Researcher: The target is a PE family protein from Nocardia, possibly just one domain of it, and the binder is an antibody Fv.

Target: MGIDTNASVGGESSEIRFDSVAAINAAAQLDALAQRLENDLRLEQHTLAPAPAGSDAVSVRAAQTLTAVGESFQRNMIDGVLELRKIAANLRAQSDRVVRNEETSADEFRSRNV

Starting design: VH: QVQLQESGPGLVKPSETLSLTCSVSGAFVIFYTWIWIRQPAGKGLEWIGRFLLADNKDYNPSLRSRVTMSVDTSKNQFSLKLTSVTAADTAVYYCARAGIFDTGDDTAVYWGQGTLVTVSS VL: DIQMTQSPATLSASVGDRVSITCRASQSISRYLAWYQQKPGKAPKLLIYKASNLASGVPSRFSGSGSGSEFTLTISSLQPDDFAIYYCQQTRSTPYTFGQGTKVEIK

A model of the two together, with the target as the first chain:
Amino acid sequence: MGIDTNASVGGESSEIRFDSVAAINAAAQLDALAQRLENDLRLEQHTLAPAPAGSDAVSVRAAQTLTAVGESFQRNMIDGVLELRKIAANLRAQSDRVVRNEETSADEFRSRNV
Amino acid sequence: QVQLQESGPGLVKPSETLSLTCSVSGAFVIFYTWIWIRQPAGKGLEWIGRFLLADNKDYNPSLRSRVTMSVDTSKNQFSLKLTSVTAADTAVYYCARAGIFDTGDDTAVYWGQGTLVTVSS
Amino acid sequence: DIQMTQSPATLSASVGDRVSITCRASQSISRYLAWYQQKPGKAPKLLIYKASNLASGVPSRFSGSGSGSEFTLTISSLQPDDFAIYYCQQTRSTPYTFGQGTKVEIK
């Protein structure tokens, strides 16, 4: 999952505009992805700590290594899902701010033109 | 299946602190926006506030000076504290999860059963 | 704060009736309006979000309409299970205030 954060800026520089509809759609897509990843994480949680294949020292050490790798993967996934949720929340907050500002300006214009 | 359950003392003396905990199953508490709502007996609903882990806490201005919300990720719980309580704080308290990911807004989609807190000397 | 006013406060109706409940906001809330149903001793249950979207598991006899500052919840054919208190809530800006409730009771 690659996001090219450095290549995107070339075309819209003369007027910086926040597109509230696009932001809400992007936030919804990020939340859908985060939800799928969370569901996967919850459903597969037990497979990240496998039981030893046998009681010998090699089998026990292998299970311990796989458990440590699984715990690191789980932490990274949790952190990733949290960042997706934060980005979506920030997009929604920005969209809400813009929409309220636009509604206030329109209401003031209407009341002056009556 | 997401389930929420409130717990707390039930009776609190005036001027003390009301502390409530919401236990969550079926979802990791750190990924969602959580809400507290209360309802005095025979009366309407009052939104207390919302919590999004790490960044955004919004409290009802009428309660803001007395309210703290927090999360315990290890127990998968989130909590409400309300300080300096009076008889006016007697109500059923509900925890809820916002539906931002289901409805696209802060509508309360999943609710706990509610717990009565009585403030009385 | 945005004030939410419901009418009527109490509505008496018979099974099979079409009933409507109105919710008015003190300022425009666009379509950020939810409806909840609450029965005695139970938590509220979401019925409608964003003015007109039916929540999961809610019967199709419930519908919502409106935008801006006036909204309506309609039950097309009232059933015995629908006698309850109904609340609107605006979700446009914090604090997310509720209406005072409308009790729907048996005539």

What is the site like?

Modeller: It is helical, with target L41, I78, V81 and L82 forming a hydrophobic patch beside E38 and R85, and a charged stretch running from R92 to D107. Numbering is sequential along each chain. Every structure and outcome here is computed, with nothing measured in a lab.

Researcher: Take F to R at heavy-chain position 31, with R to W at light-chain position 92. The phenylalanine rests against target E38, I78, V81 and L82; the arginine contacts target R100 and salt-bridges to E103. Is predicted binding enhanced?

Modeller: No, diminished, so the starting sequence remains the working design. The variant has no reliable placement. Burying a charge among hydrophobic residues is a plausible cost, though neither replacement is isolated.

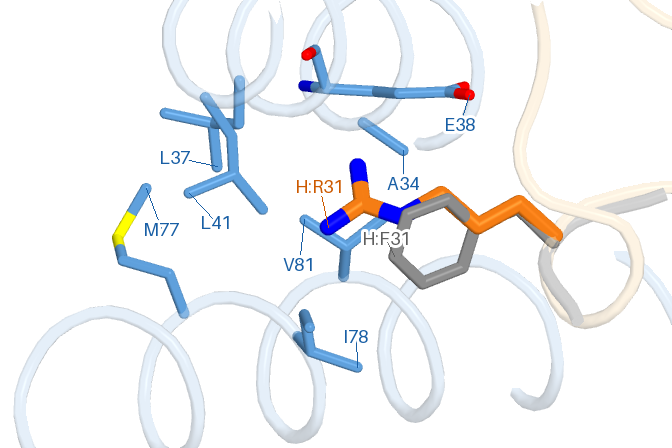
Heavy-chain F to R at 31, overlaid on the earlier pose near target E38, I78 and V81, with the old side chain gray, the new orange and the target blue. Each close-up shows one of several predicted models, with close polar atoms joined by dashes; the text counts only contacts that most of the models share.

Researcher: Now pair R to W at light-chain position 92 with S to G at light-chain position 30, which grazes target E103. Is binding lost in the prediction?

Modeller: No, a large gain is predicted, and this becomes the working design. Light-chain W92 keeps the backbone hydrogen bond to target R100 and lies against R100 and E103, while the glycine still grazes E103. Removing a positive charge beside R100 may outweigh losing the salt bridge, though the glycine could contribute. This also points to heavy-chain R31 as the earlier problem.

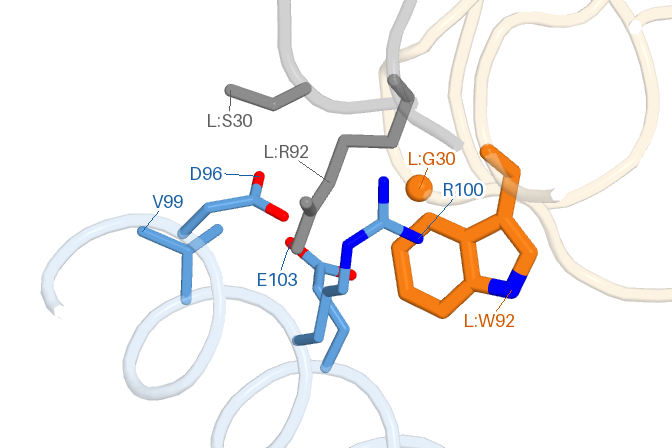
Light-chain R to W at 92 and S to G at 30, near target R100 and E103.

Researcher: What is the expected outcome of F to H at heavy-chain position 28, F to M at heavy-chain 31 and T to S at light-chain 91? Heavy-chain F28 lies against target E38, L41, R42 and Q45, F31 covers the hydrophobic patch, and the threonine brushes target R100.

Modeller: Probably greatly diminished binding. No dependable pose emerges. Changing both phenylalanines may remove too much nonpolar packing.

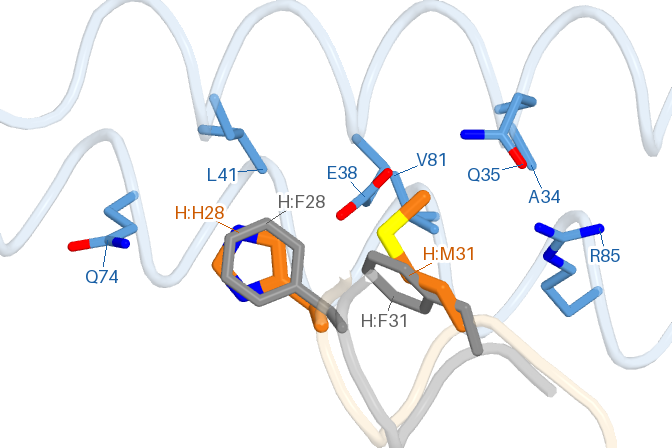
Heavy-chain F to M at 31 and F to H at 28, near target E38, L41 and V81.

Researcher: I'm tempted to drop the variant with Y to E at heavy-chain position 32 and S to Y at light-chain 93. The original tyrosine hydrogen-bonds to target Q35, E38 and R85; the serine skims R100. Would I miss a better binder?

Modeller: No, drop it; predicted binding declines sharply. Its placement is uncertain, but glutamate would probably give up the tyrosine's bonds and face the like charge of target E38.

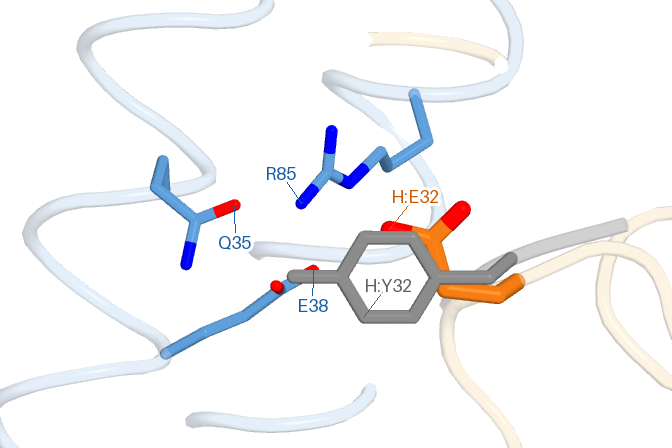
Heavy-chain Y to E at 32, near target Q35, E38 and R85.

Researcher: Is modelled binding enhanced by L to Y at heavy-chain position 53 with I to V at heavy-chain 100? The leucine sits against target R85 and K86, and the isoleucine just reaches R92.

Modeller: No, diminished. The tyrosine contacts target L82 instead, while valine keeps the faint R92 contact. Losing leucine's fit against the long stems of those basic side chains may be the cost.

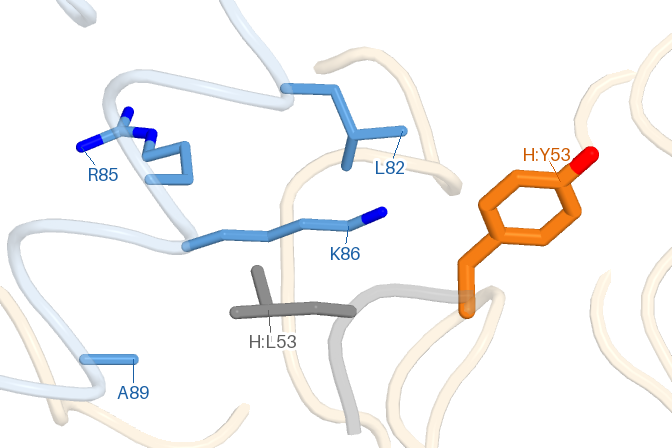
Heavy-chain L to Y at 53, near target L82, R85 and K86.

Researcher: Is binding lost with F to E at heavy-chain position 28 and L to N at heavy-chain 53? These residues cover target L41 and R42, and R85 and K86, respectively.

Modeller: Yes, predicted binding declines steeply, and the complex has no settled arrangement. Both replacements put polar groups where hydrophobic side chains were packing, and target E38 may repel the glutamate.

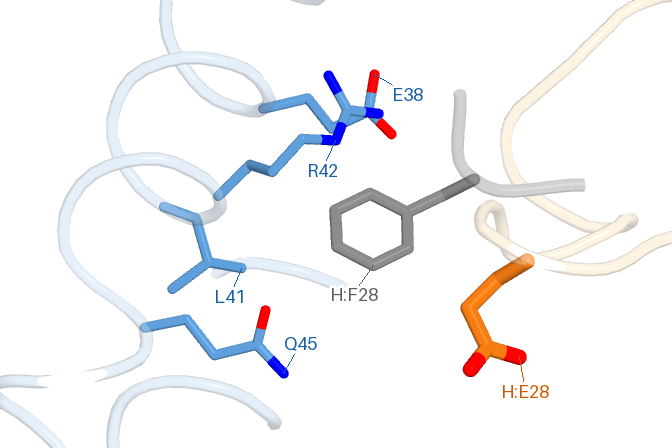
Heavy-chain F to E at 28, near target E38, L41, R42 and Q45.

Researcher: What should I expect from F to S at heavy-chain position 28 with F to Y at heavy-chain 31, the two rings around target E38 and the hydrophobic patch?

Modeller: Probably much weaker binding. There are no trustworthy contacts to read, but serine would leave the first ring's space largely empty, and tyrosine would bring a hydroxyl toward nonpolar residues.

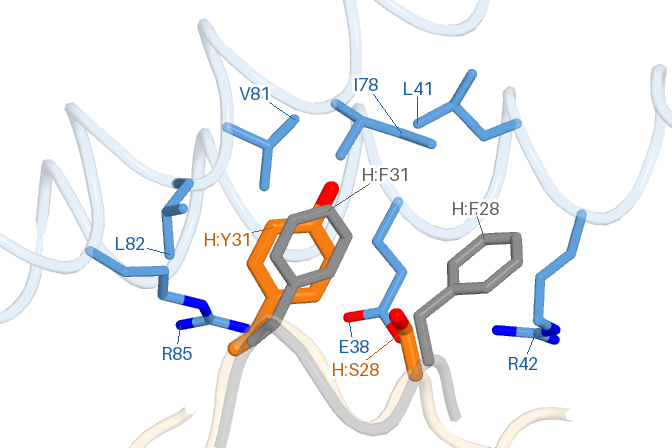
Heavy-chain F to Y at 31 and F to S at 28, overlaid on the earlier pose near target E38, L41 and I78.

Researcher: Would I miss a better binder by skipping Y to I at heavy-chain position 32 with Y to H at light-chain 32? The first tyrosine bonds to target Q35, E38 and R85, the second to D96.

Modeller: No, skip it; computed binding falls a long way, with no convincing pose. Isoleucine's side chain cannot hydrogen-bond, and the shorter histidine may not reach target D96. Either could matter.

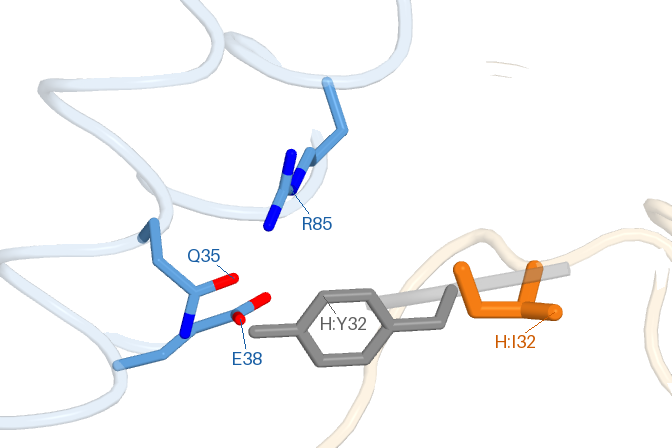
Heavy-chain Y to I at 32, near target Q35, E38 and R85.

Researcher: Is predicted binding enhanced by G to E at heavy-chain position 26 with A to R at heavy-chain 27? Both old residues lightly touch target R42, and the alanine also brushes E38.

Modeller: No, greatly diminished. The binder cannot be placed with confidence, and such faint contacts don't explain the loss. Long charged side chains might disturb the loop that presents heavy-chain F28.

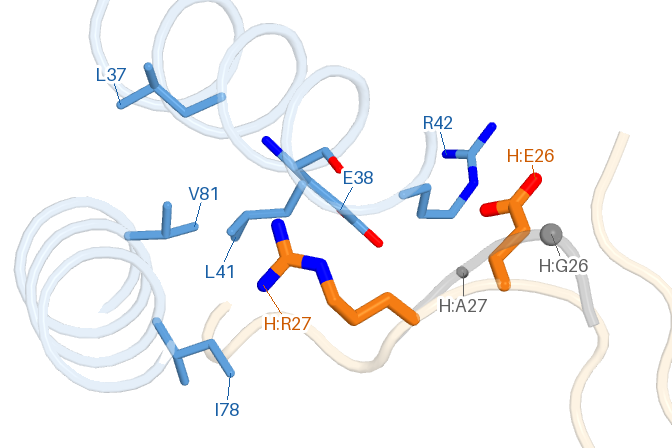
Heavy-chain A to R at 27 and G to E at 26, overlaid on the earlier pose near target E38 and R42.

Researcher: Is binding lost with F to I at heavy-chain position 31 and S to H at light-chain 28? The ring meets target E38, I78, V81 and L82, and the serine hydrogen-bonds to D107.

Modeller: Yes, modelled binding declines. Isoleucine keeps those contacts except target I78, which heavy-chain F28 picks up, and heavy-chain I30 loses target L82. Histidine retains the D107 bond and adds packing against target E103. Isoleucine's branch near the backbone may unsettle the loop, but the histidine could also be responsible.

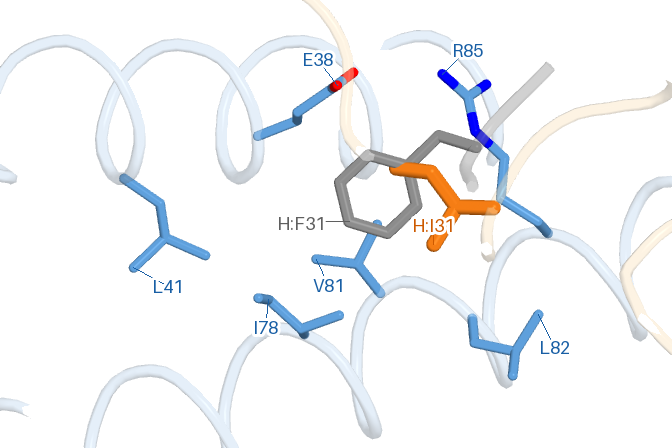
Heavy-chain F to I at 31, near target I78, V81 and L82.

Researcher: What is the expected outcome of heavy-chain G to F at position 26, A to V at 27 and I to L at 30? The first two skim target R42, and the isoleucine leans on L82.

Modeller: Probably about unchanged binding, so the working design stays. Phenylalanine makes a backbone hydrogen bond to target R42, valine grazes E38 and leucine keeps L82, while heavy-chain Y32 loses its bond to target Q35. Bulk seems tolerated at heavy-chain 26 and 27, making charge the likelier problem there before.

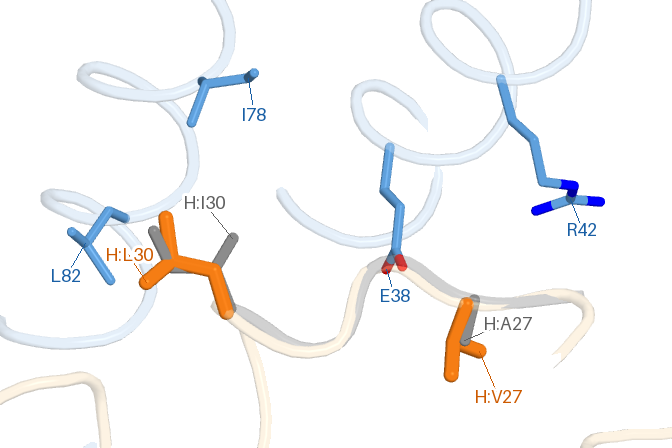
Heavy-chain I to L at 30 and A to V at 27, near target E38, R42 and L82.

Researcher: I'm tempted to drop the variant with F to L at heavy-chain position 31, A to N at heavy-chain 54 and R to S at light-chain 31. Only the phenylalanine, on the hydrophobic patch, has steady target contacts. Would I miss a better binder?

Modeller: Yes, keep it; it is predicted to bind better and becomes the working design. Leucine fits against target E38, V81 and L82, asparagine hydrogen-bonds to K86, and serine brushes E103. Packing also appears between heavy-chain F28 and target I78, heavy-chain Y32 and target R85, and light-chain Y32 and target D96. Leucine touches the same residues as isoleucine at this position, so the difference may lie in its shape or in the accompanying replacements.

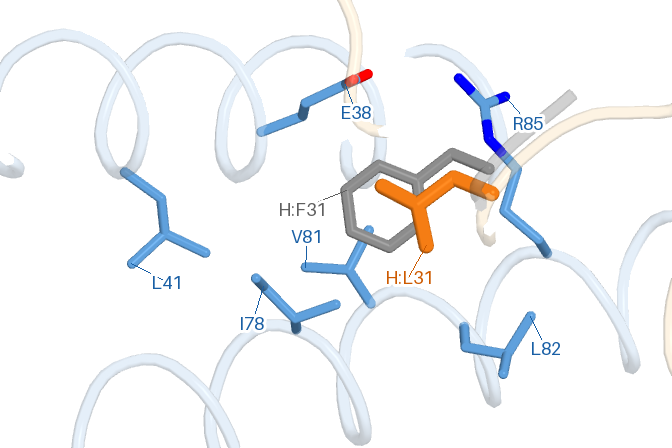
Heavy-chain F to L at 31, near target E38, V81 and L82.

Researcher: Is predicted binding enhanced by Y to L at heavy-chain position 32, T to Y at heavy-chain 103 and S to P at light-chain 31? The existing tyrosine bonds to target Q35, E38 and R85, the threonine has no stable contact, and the serine grazes E103.

Modeller: No, greatly diminished, with no reliable pose. Every variant replacing heavy-chain Y32 fares badly, suggesting its hydrogen-bonding ring matters, although it never changes alone.

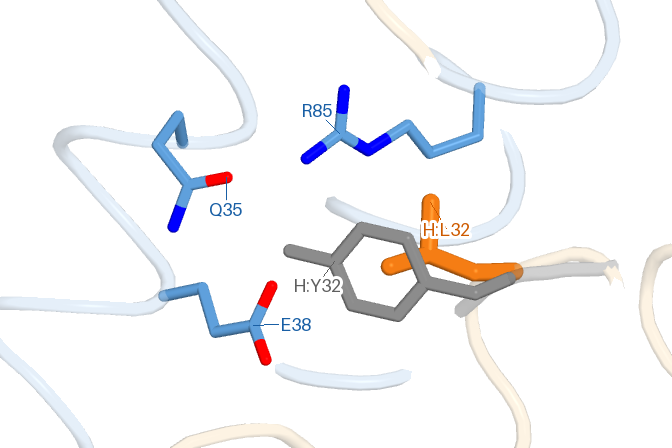
Heavy-chain Y to L at 32, near target Q35, E38 and R85.

Researcher: Is binding lost with I to T at heavy-chain position 100 and D to P at heavy-chain 102? The isoleucine just reaches target R92, and the aspartate makes no consistent contact.

Modeller: No, a gain is predicted, and both replacements carry forward. Threonine lightly touches target D31, R85 and R92, while proline has no steady partner. Between them, heavy-chain F101 gains packing against target I24 and A28 and a backbone hydrogen bond to D31. The pair may reshape the loop to seat that ring better.

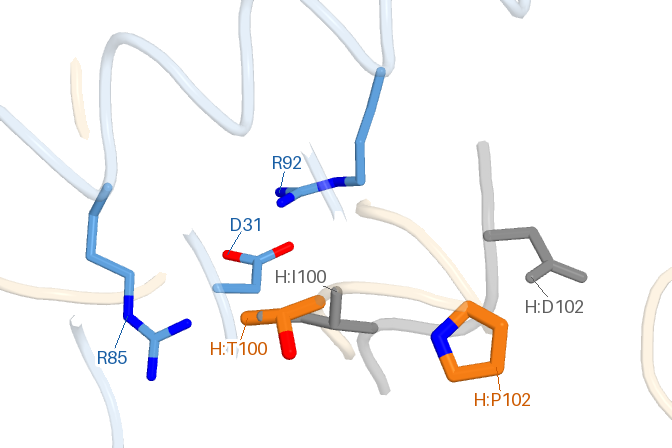
Heavy-chain I to T at 100 and D to P at 102, near target D31, R85 and R92.

Researcher: Which design is best overall?

Modeller: That one, with far better predicted binding than the start. It carries heavy-chain L31, N54, T100 and P102, and light-chain G30, S31 and W92.

Final design: VH: QVQLQESGPGLVKPSETLSLTCSVSGAFVILYTWIWIRQPAGKGLEWIGRFLLNDNKDYNPSLRSRVTMSVDTSKNQFSLKLTSVTAADTAVYYCARAGTFPTGDDTAVYWGQGTLVTVSS VL: DIQMTQSPATLSASVGDRVSITCRASQSIGSYLAWYQQKPGKAPKLLIYKASNLASGVPSRFSGSGSGSEFTLTISSLQPDDFAIYYCQQTWSTPYTFGQGTKVEIK

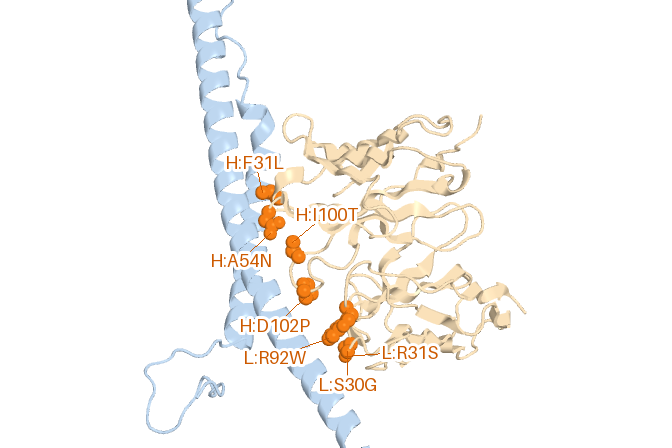
The final complex, with the target pale blue, the binder pale orange and the changed side chains as orange spheres.

Researcher: So what does this target want from a binder?

Modeller: The predictions favor nonpolar cover for its hydrophobic patch, from heavy-chain F28, L31 and isoleucine or leucine at 30. They favor heavy-chain Y32 hydrogen-bonding to target E38 and R85, heavy-chain L53 against target R85 and K86, and heavy-chain F101 against target I24 and A28. Along the charged stretch, they favor heavy-chain D105 pairing with target R92, light-chain Y32 and S28 bonding to target D96 and D107, and the neutral aromatic light-chain W92 against target R100.

Since the replacements come in groups, the cautions are inferences: avoid polar residues at heavy-chain 28, charges at heavy-chain 26, 27 and 31, loss of heavy-chain Y32, and a positive charge beside target R100.